Editing a minibinder against shikimate kinase

The target is shikimate kinase from Ignavibacteria.

Target sequence: MLNKIVYLTGFMATGKSTIGPILSNTLGWSFYDLDEVIESKYNSSIKKIFSEKGEDEFRTIENKVLAELNPNKNAIVALGGGTMMNQENIDLMKKRGVIVLFETSENEIYHRMKNKMSRPLAIDDNGNMLGEKELRNKIKELLQTRKKFYEQADIKINTGNELVGNTVDKLTKILREKINDL

Starting binder sequence: HLTEEERIAREAMRVLDEIFKVARGKSEETQEKAYNGIDFAFEYADDIEELLAMLEKTLAKARQ

Co-folded model of the target and the binder:
């Protein structure tokens, strides 16, 4: 039976860094965070590597480190924010294992982006946050541009309004069944 | 009358809107890079000032 790597991805998905370690403990598998592996290898933060070397070189580094991260036993790998937006990375990951997409609702993405931009925006005369409609429209456009990459995920799991433990239980069952069938 | 934080948030929204506007007129590859820059900014920025700075860099690159 070949070893399997389970790659975790998702746009602004909070579950990767929380669910990943718990899932690996539940399965008895190794856990890797791709950003941390890159940071350790280059002795520098992701932000610093990106700002100093530029996007094209960072993506080359990311692809190389992803390729080198090929453990000899079953593992969970949490991906960086843009790792999935590279067809070469997708092709590599599908050869080695299974891609899991954590689906985050548009409404949840809106709230996370809004919180990053400023907690209280002014309320307009209709009771709506100023810029809410515009930001929600931007989120829809952004998700549409991601669609061709995220459609290639092997497993899609919705994390909205669920306890972390429920999501871990669901994914554990799916992964045990899928790996046994291979 | 806006607080400084509210002014920065409005500017970040304006820059974000401009990134989408500029990217739509570019190649698919340039659009993908611009949108990846947005993802990066929202994922890694620690506060609104850093978010704005990252979005401004993304916009500048998209205009090239």
């Amino acid at each position: 039976m070949l070893n399997k790597i389970v790659y975790l991805t998702g746009f602004m998905a909070t579950g990767k860094s929380t669910i990943g370690p718990i899932l690996s403990n539940t399965l008895g598998w190794s856990f890797y965070d791709l950003d941390e592996v890159i940071e350790s290898k280059y002795n520098s933060s992701i932000k610093k590597i990106f700002s100093e070397k530029g996007e094209d070189e960072f993506r080359t580094i990311e692809n190389k480190v992803l390729a080198e991260l090929n453990p000899n036993k079953n593992a969970i790998v949490a991906l960086g924010g843009g790792t999935m937006m590279n067809q070469e990375n997708i092709d590599l990951m599908k050869k080695r294992g299974v891609i899991v997409l954590f689906e985050t609702s548009e409404n949840e993405i809106y709230h996370r982006m809004k919180n990053k931009m400023s907690r209280p925006l002014a309320i307009d005369d209709n009771g709506n946050m100023l810029g809410e409609k515009e930001l929600r429209n931007k989120i829809k456009e952004l998700l549409q541009t991601r669609k061709k990459f995220y459609e290639q995920a092997d497993i899609k799991i919705n994390t909205g309004n669920e306890l972390v433990g429920n999501t871990v239980d669901k994914l554990t069952k799916i992964l045990r069944e899928k790996i046994n069938d291979l | 009358h806006l607080t400084e934080e509210e002014r920065i948030a409005r500017e970040a929204m304006r820059v974000l809107d401009e990134i989408f506007k500029v990217a739509r007129g570019k190649s698919e590859e340039t659009q993908e890079k611009a949108y990846n820059g947005i993802d990066f900014a929202f994922e890694y920025a620690d506060d609104i000032e850093e978010l704005l700075a990252m979005l401004e860099k993304t916009l500048a690159k998209a205009r090239q």

Nothing here comes from an experiment: every structure and every effect on binding is a computed prediction.

1. The first candidate is Phe20→Gln, in helix 1 of the binder, where the phenyl ring lies against target Lys138, Glu141 and Leu142. The variant's predicted affinity decreases from that of the starting design. The glutamine cannot be placed reliably in the model. Probably a flexible, polar side chain is a poor substitute for a ring that covers a leucine and the hydrocarbon stems of its charged neighbours. The starting design remains the current lead.

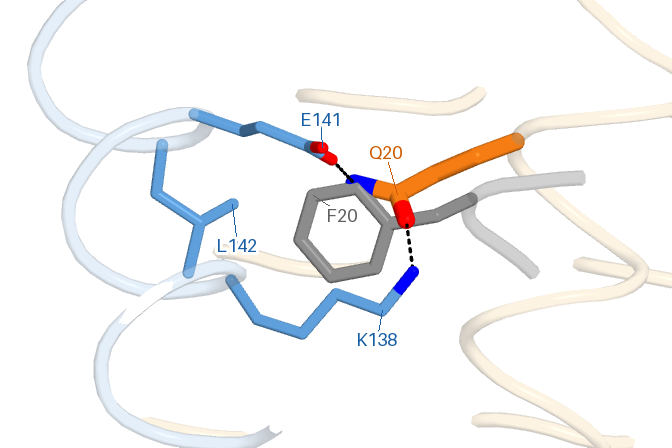
Phe20→Gln beside target Lys138, Glu141 and Leu142, with the old side chain in gray, the new one in orange and target residues in blue. These views use one predicted model apiece and draw its polar contacts as dashes; some don't hold up in repeat predictions, and the text doesn't count them.

2. Met13→Glu changes a helix 1 residue that touches target Met117, Gly131 and Leu135. Versus the current lead, this variant is predicted to be a much stronger binder. The glutamate keeps only the Met117 contact. Elsewhere, binder Tyr35 settles against target Glu141, binder Asp39 rests against target Arg146, and binder Lys61 pairs with target Asp56. Binder Tyr35 loses a backbone hydrogen bond with target Arg146, and binder Phe40 leaves target Lys47. These scattered shifts don't explain so large a gain. The candidate becomes the current lead.

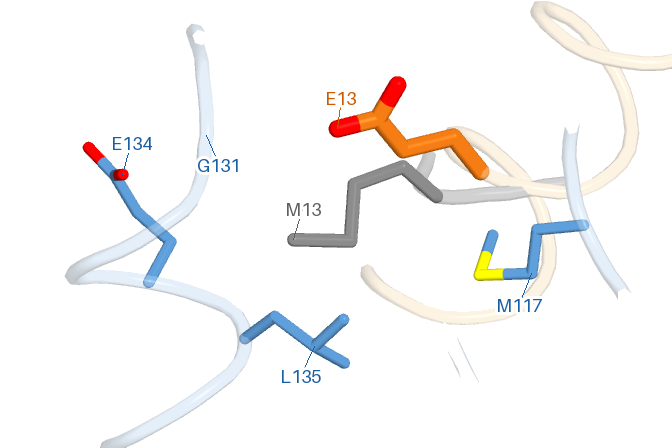
Met13→Glu with target Met117, Gly131, Glu134 and Leu135.

3. Asp17→Asn takes the charge off a helix 1 residue that forms a salt bridge with target Lys138. With this edit, modelled binding appears diminished. The asparagine still touches the lysine and hydrogen bonds to it, but binder Leu16 loses its contact there. Since Asp and Asn are nearly the same size, the likely cost is the charge attraction, which a neutral amide cannot supply. Asp17 stays.

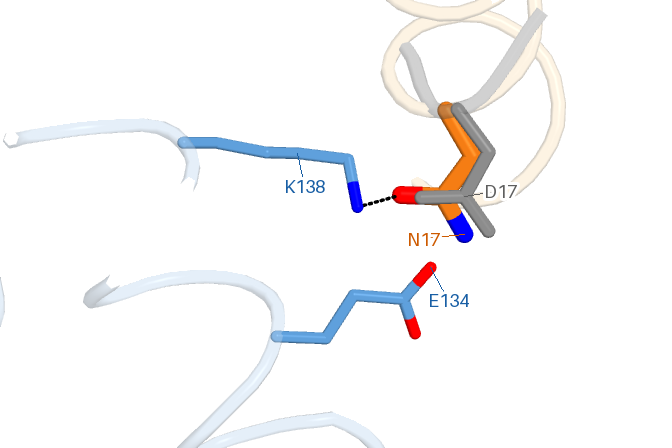
Asp17→Asn near target Glu134 and Lys138.

4. Gly37→Gln adds a side chain in helix 2, where the glycine only grazes target Glu55. Following the edit, computed binding is essentially unaltered. The glutamine reaches Glu55 and hydrogen bonds to it. However, binder Asn36 loses its hydrogen bond to target Arg146, and binder Lys61 loses its salt bridges to target Glu55 and Asp56, so gain and loss may cancel. The current lead is unchanged.

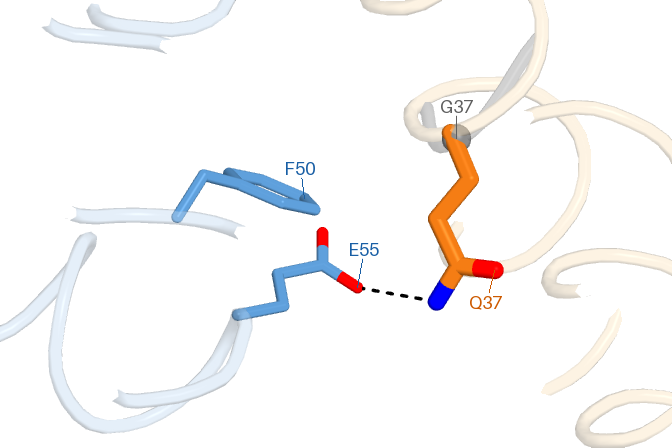
Gly37→Gln with target Phe50 and Glu55.

5. Asp39→Val replaces a helix 2 residue that sits against target Phe11 and Arg146 and forms a salt bridge with the arginine. The thing to know about this edit is that it is predicted to strengthen the interaction. Valine gives up the salt bridge, keeps those neighbours and adds target Leu142, while contact with target Met12 passes from binder Phe42 to binder Glu43. A plausible reading is that this spot is largely nonpolar, so stripping water from a carboxylate costs more than the ion pair returns. Val39 joins Glu13 in the current lead.

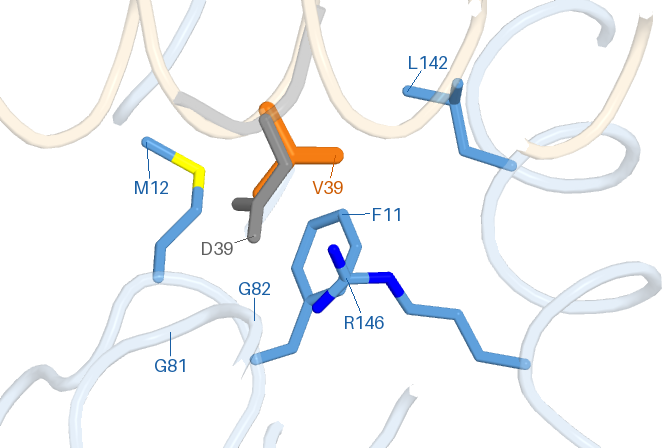
Asp39→Val among target Phe11, Met12, Leu142 and Arg146.

6. Next is Glu6→Asn/Ile38→Ser/Phe42→Leu. In helix 1, Glu6 just brushes target Pro120. In helix 2, Ile38 touches target Leu142, and Phe42 nestles among target Met113, Lys116 and Met117. In silico, affinity declines relative to the current lead. Neither Asn6 nor Ser38 holds a lasting contact. Leu42 retains the methionines and a backbone hydrogen bond to Lys116, but both it and binder Leu51 stop packing against that lysine. Thinner nonpolar coverage is a reasonable explanation, though no single edit can be blamed. None is kept.

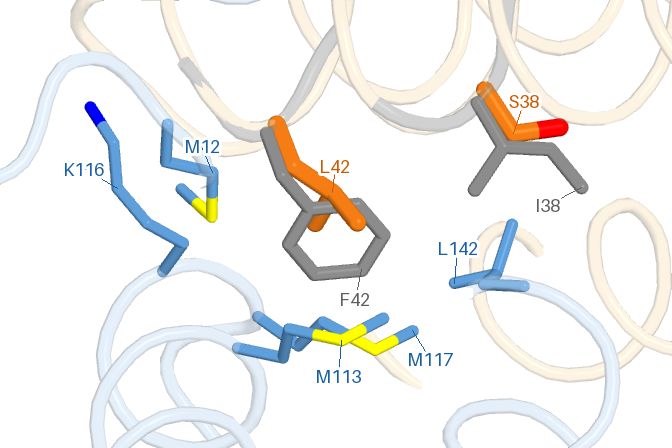
Ile38→Ser/Phe42→Leu with target Met12, Met113, Lys116, Met117 and Leu142.

7. Arg24→Tyr swaps out a helix 1 arginine that pairs with target Glu141. The variant's predicted affinity decreases. The tyrosine finds no stable partner on the target, and although binder Phe42 regains target Met12, that evidently doesn't compensate. The position seems to benefit from a long, positive side chain that can reach the glutamate, and Arg24 stays.

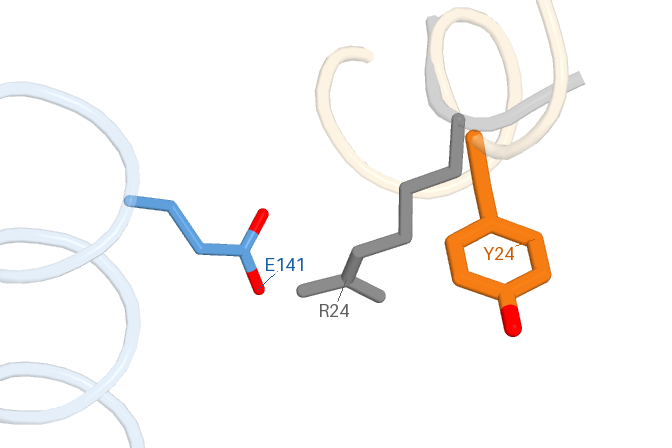
Arg24→Tyr and target Glu141.

8. This candidate carries Ala12→Met/Phe20→Tyr/Asn36→Arg. In helix 1, Ala12 lies at the fringe of target Met117, and Phe20 covers target Lys138, Glu141 and Leu142. In helix 2, Asn36 touches target Met85 and hydrogen bonds to target Arg146. Versus the current lead, the variant is expected to be a far weaker binder. The new methionine reaches Met117, and Tyr20 keeps the ring's contacts while adding a hydrogen bond to the Lys138 backbone. Arg36 keeps Met85 and pairs with target Glu55, but it loses the Arg146 bond and comes close to target Arg59. Binder Glu13 also leaves target Met117. Putting a positive charge among arginines is a plausible liability, but the edits aren't separated here. All are dropped.

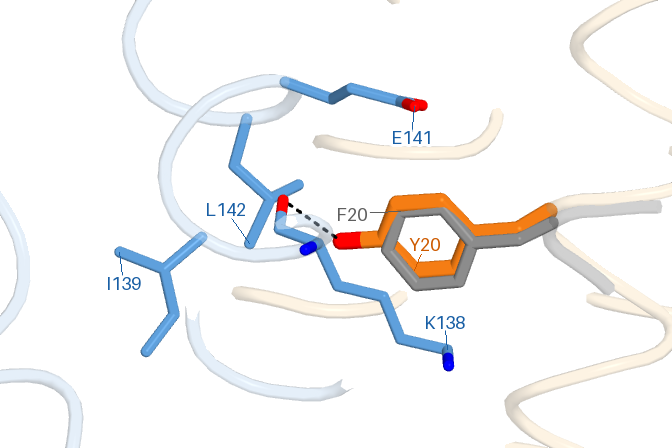
Phe20→Tyr with target Lys138, Ile139, Glu141 and Leu142.

9. Glu13→Phe/Tyr44→His/Lys61→Glu puts an edit in each helix. In the current lead, Glu13 touches target Met117 and pairs with target Arg119. Tyr44 lies against target Asp35, Ile46 and Lys47, hydrogen bonding to the aspartate, and Lys61 pairs with target Glu55. In the presence of these edits, modelled binding appears unaffected. Phe13 contacts target Met117 and Gly131, His44 keeps Ile46 and Lys47 but loses Asp35, and Glu61 hardly reaches the target. Binder Val39 and Phe42 pick up target Met12, and binder Lys33 picks up target Glu55. The added packing may offset the lost polar bonds, or those bonds may be worth little. The current lead stands.

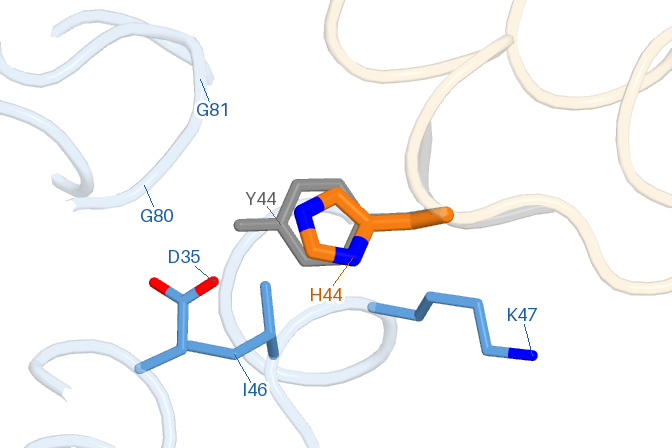
Tyr44→His near target Asp35, Ile46 and Lys47.

10. Phe20→Ser/Glu28→Asp/Asn36→Gln alters the ring over target Lys138, Glu141 and Leu142, a helix 2 glutamate paired with target Lys148, and the asparagine that meets target Met85 and Arg146. Following these edits, computed binding is greatly reduced. Ser20 only skims Lys138, Asp28 has no persistent contact, and Gln36 keeps Met85 without the Arg146 hydrogen bond. Losing the ring probably contributes, given candidate 1. Both this candidate and candidate 8 also replace Asn36, which is suggestive but doesn't isolate its role. Nothing is carried forward.

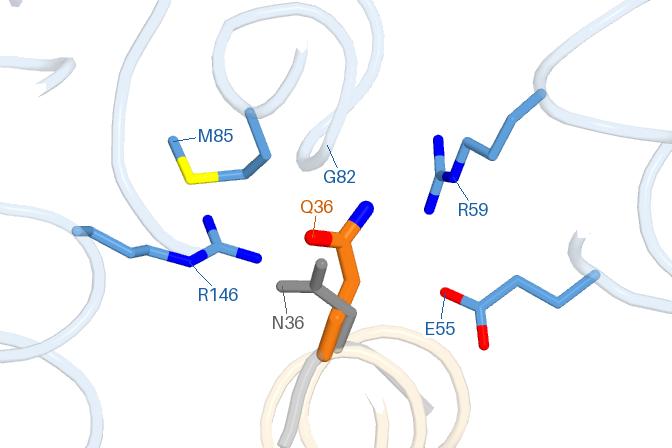
Asn36→Gln among target Glu55, Arg59, Met85 and Arg146.

11. Glu43→Tyr changes a helix 2 residue that touches target Met12, hydrogen bonds to the backbone of target Gly81 and sits near the like charge of target Asp35. The variant's predicted affinity is maintained. The tyrosine rests on target Met12 and Ala13, and binder Phe42 also gains Met12. Relief from repulsion and a little more packing may roughly balance the lost hydrogen bond. The current lead keeps Glu43.

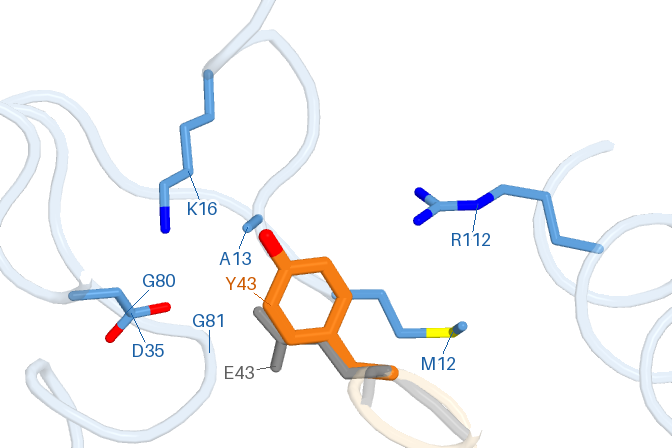
Glu43→Tyr with target Met12, Ala13, Asp35 and Gly81.

12. Glu32→Arg reverses the charge of a helix 2 residue that forms a salt bridge with target Lys148. Versus the current lead, the variant is predicted to be about as good a binder. The arginine lies against target Phe149, and neither it nor binder Glu28 now pairs with Lys148. Those salt bridges are apparently dispensable, or the contact with the ring makes up for them. The edit isn't kept.

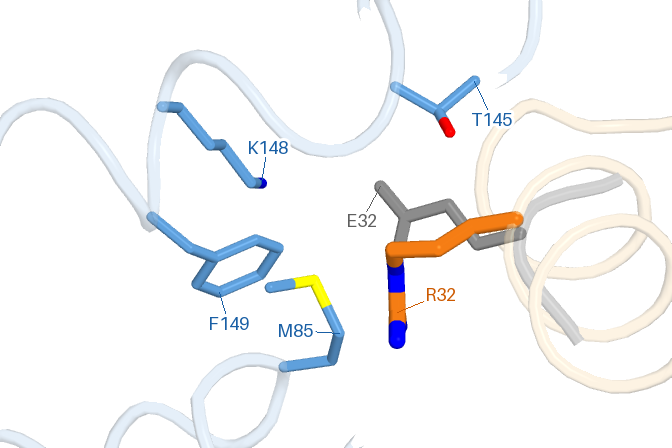
Glu32→Arg near target Met85, Thr145, Lys148 and Phe149.

13. Glu32→Phe/Gly37→Gln/Ile38→Val falls entirely in helix 2. Glu32 pairs with target Lys148, Gly37 has no consistent partner, and Ile38 touches target Leu142. The thing to know about this set is that it strengthens the modelled interaction. Phe32 fits against target Met85 and Phe149, Gln37 hydrogen bonds to target Glu55, and Val38 falls out of regular contact. Binder Phe42 gains target Met12, while the Lys148 salt bridges go, including that of binder Glu28. Since Gly37→Gln alone is neutral on an earlier lead, the ring on a nonpolar patch is a tempting explanation, but Phe32 is never tested alone. The whole set enters the current lead.

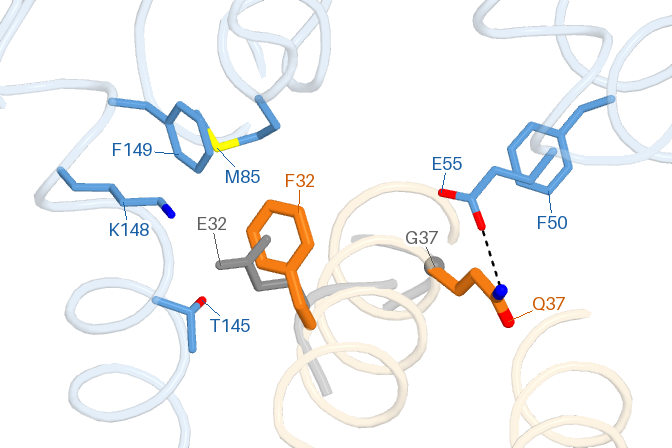
Glu32→Phe/Gly37→Gln with target Glu55, Met85, Lys148 and Phe149.

14. In Glu5→Asn/Ala12→Val/Phe42→Leu, helix 1 residues Glu5 and Ala12 start with only glancing contact to target Ser118 and Met117, respectively. Phe42 sits among target Met12, Met113, Lys116 and Met117. In silico, affinity is on par with the current lead. Asn5 makes no lasting contact, Val12 reaches Met117, and Leu42 retains just Met113 and the backbone bond to Lys116. Binder Glu13 leaves target Met117, and binder Glu43 loses both its bond to target Gly81 and its closeness to target Asp35. Leucine is therefore tolerated at 42 in this setting, perhaps because Val12 covers some of the vacated surface. The edits are not adopted.

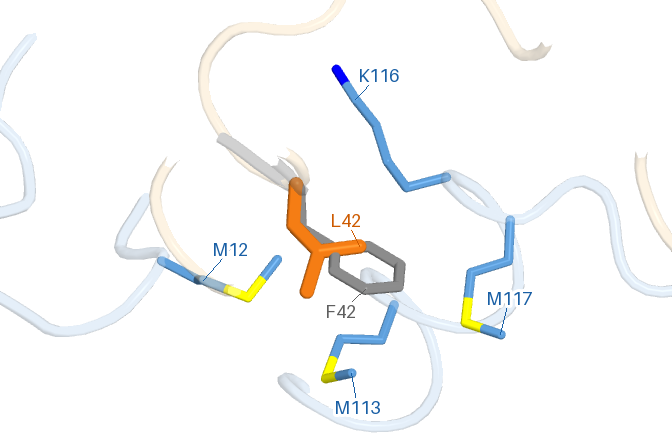
Phe42→Leu among target Met12, Met113, Lys116 and Met117.

15. Glu13→Lys flips the charge of a residue whose only steady contact in the current lead is target Met117. The variant's predicted affinity is maintained. Lysine keeps Met117 and adds target Leu130. This suggests that negative charge is not what makes candidate 2 an improvement. Glu13 stays.

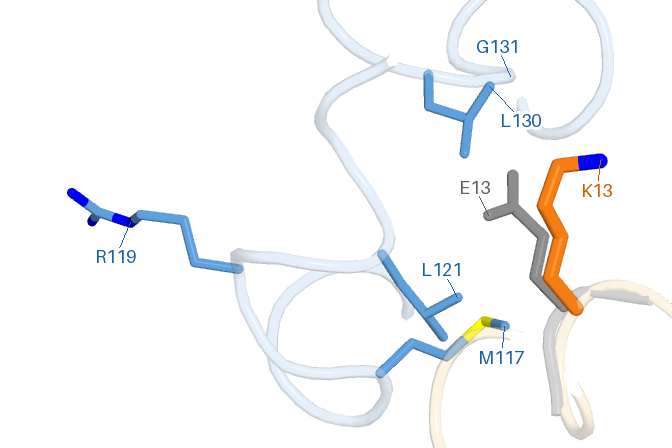
Glu13→Lys with target Met117, Arg119 and Leu130.

16. Glu13→Tyr puts an aromatic ring at the same spot beside target Met117. Versus the current lead, the variant is expected to bind about equally well. Tyrosine touches target Met117, Leu130 and Gly131, while binder Glu43 gains a hydrogen bond to the backbone of target Met12 and no longer crowds target Asp35. With acidic, basic and aromatic residues faring alike, position 13 looks permissive, and why methionine fares so much worse remains unexplained. The current lead is retained.

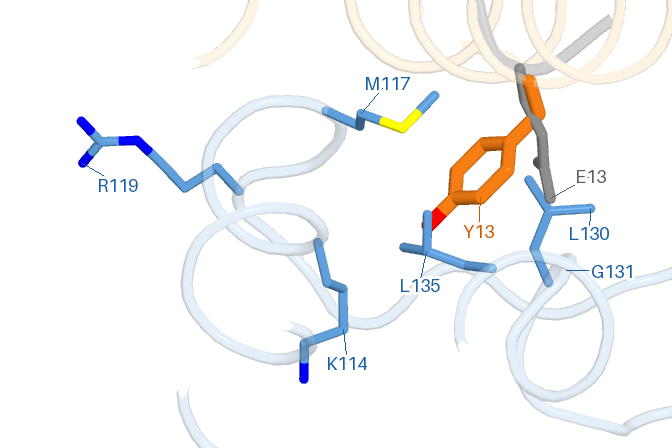
Glu13→Tyr with target Met117, Leu130, Gly131 and Leu135.

The best design overall is candidate 13, which carries Met13→Glu/Glu32→Phe/Gly37→Gln/Ile38→Val/Asp39→Val. It is predicted to bind far better than the starting design, and its interface is modelled with confidence.

Final binder sequence: HLTEEERIAREAERVLDEIFKVARGKSEETQFKAYNQVVFAFEYADDIEELLAMLEKTLAKARQ

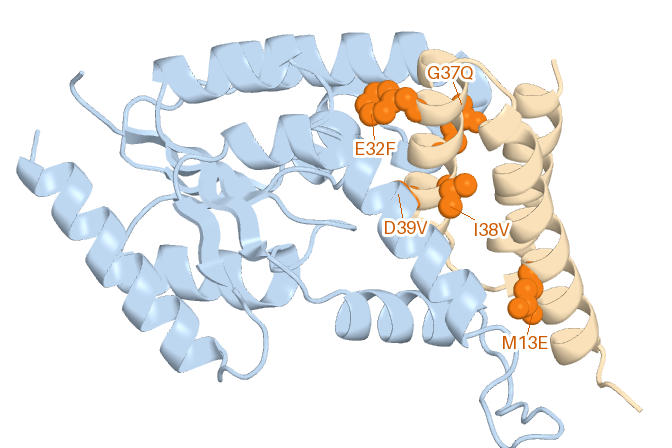
The final complex, with the target in pale blue, the binder in pale orange and side chains that differ from the start as orange spheres.

For this target, the predictions favor a largely nonpolar face on binder helix 2. The clearest case is position 39, where a small hydrophobic side chain against target Phe11, Leu142 and Arg146 does better than a salt-bridging aspartate. They also favor Phe32 against target Met85 and Phe149, as a package with Gln37 and Val38. Binder Tyr35, Phe40, Phe42 and Tyr44 complete that face, although the first two are never varied, and Leu42 and His44 are each tolerated in one combination. On helix 1, the predictions favor a phenyl ring at 20 over target Leu142, flanked by an acid at 17 for target Lys138 and a base at 24 for target Glu141.

The predictions argue against small or flexible polar residues at binder position 20, against removing either flanking charge, and against methionine at 13. Keeping Asn36 beside target Arg146 is prudent, though that evidence comes only from combined edits. Position 13 otherwise accepts varied chemistry, and 43 takes either glutamate or tyrosine, with extra contacts at these sites bringing no predicted gain in affinity.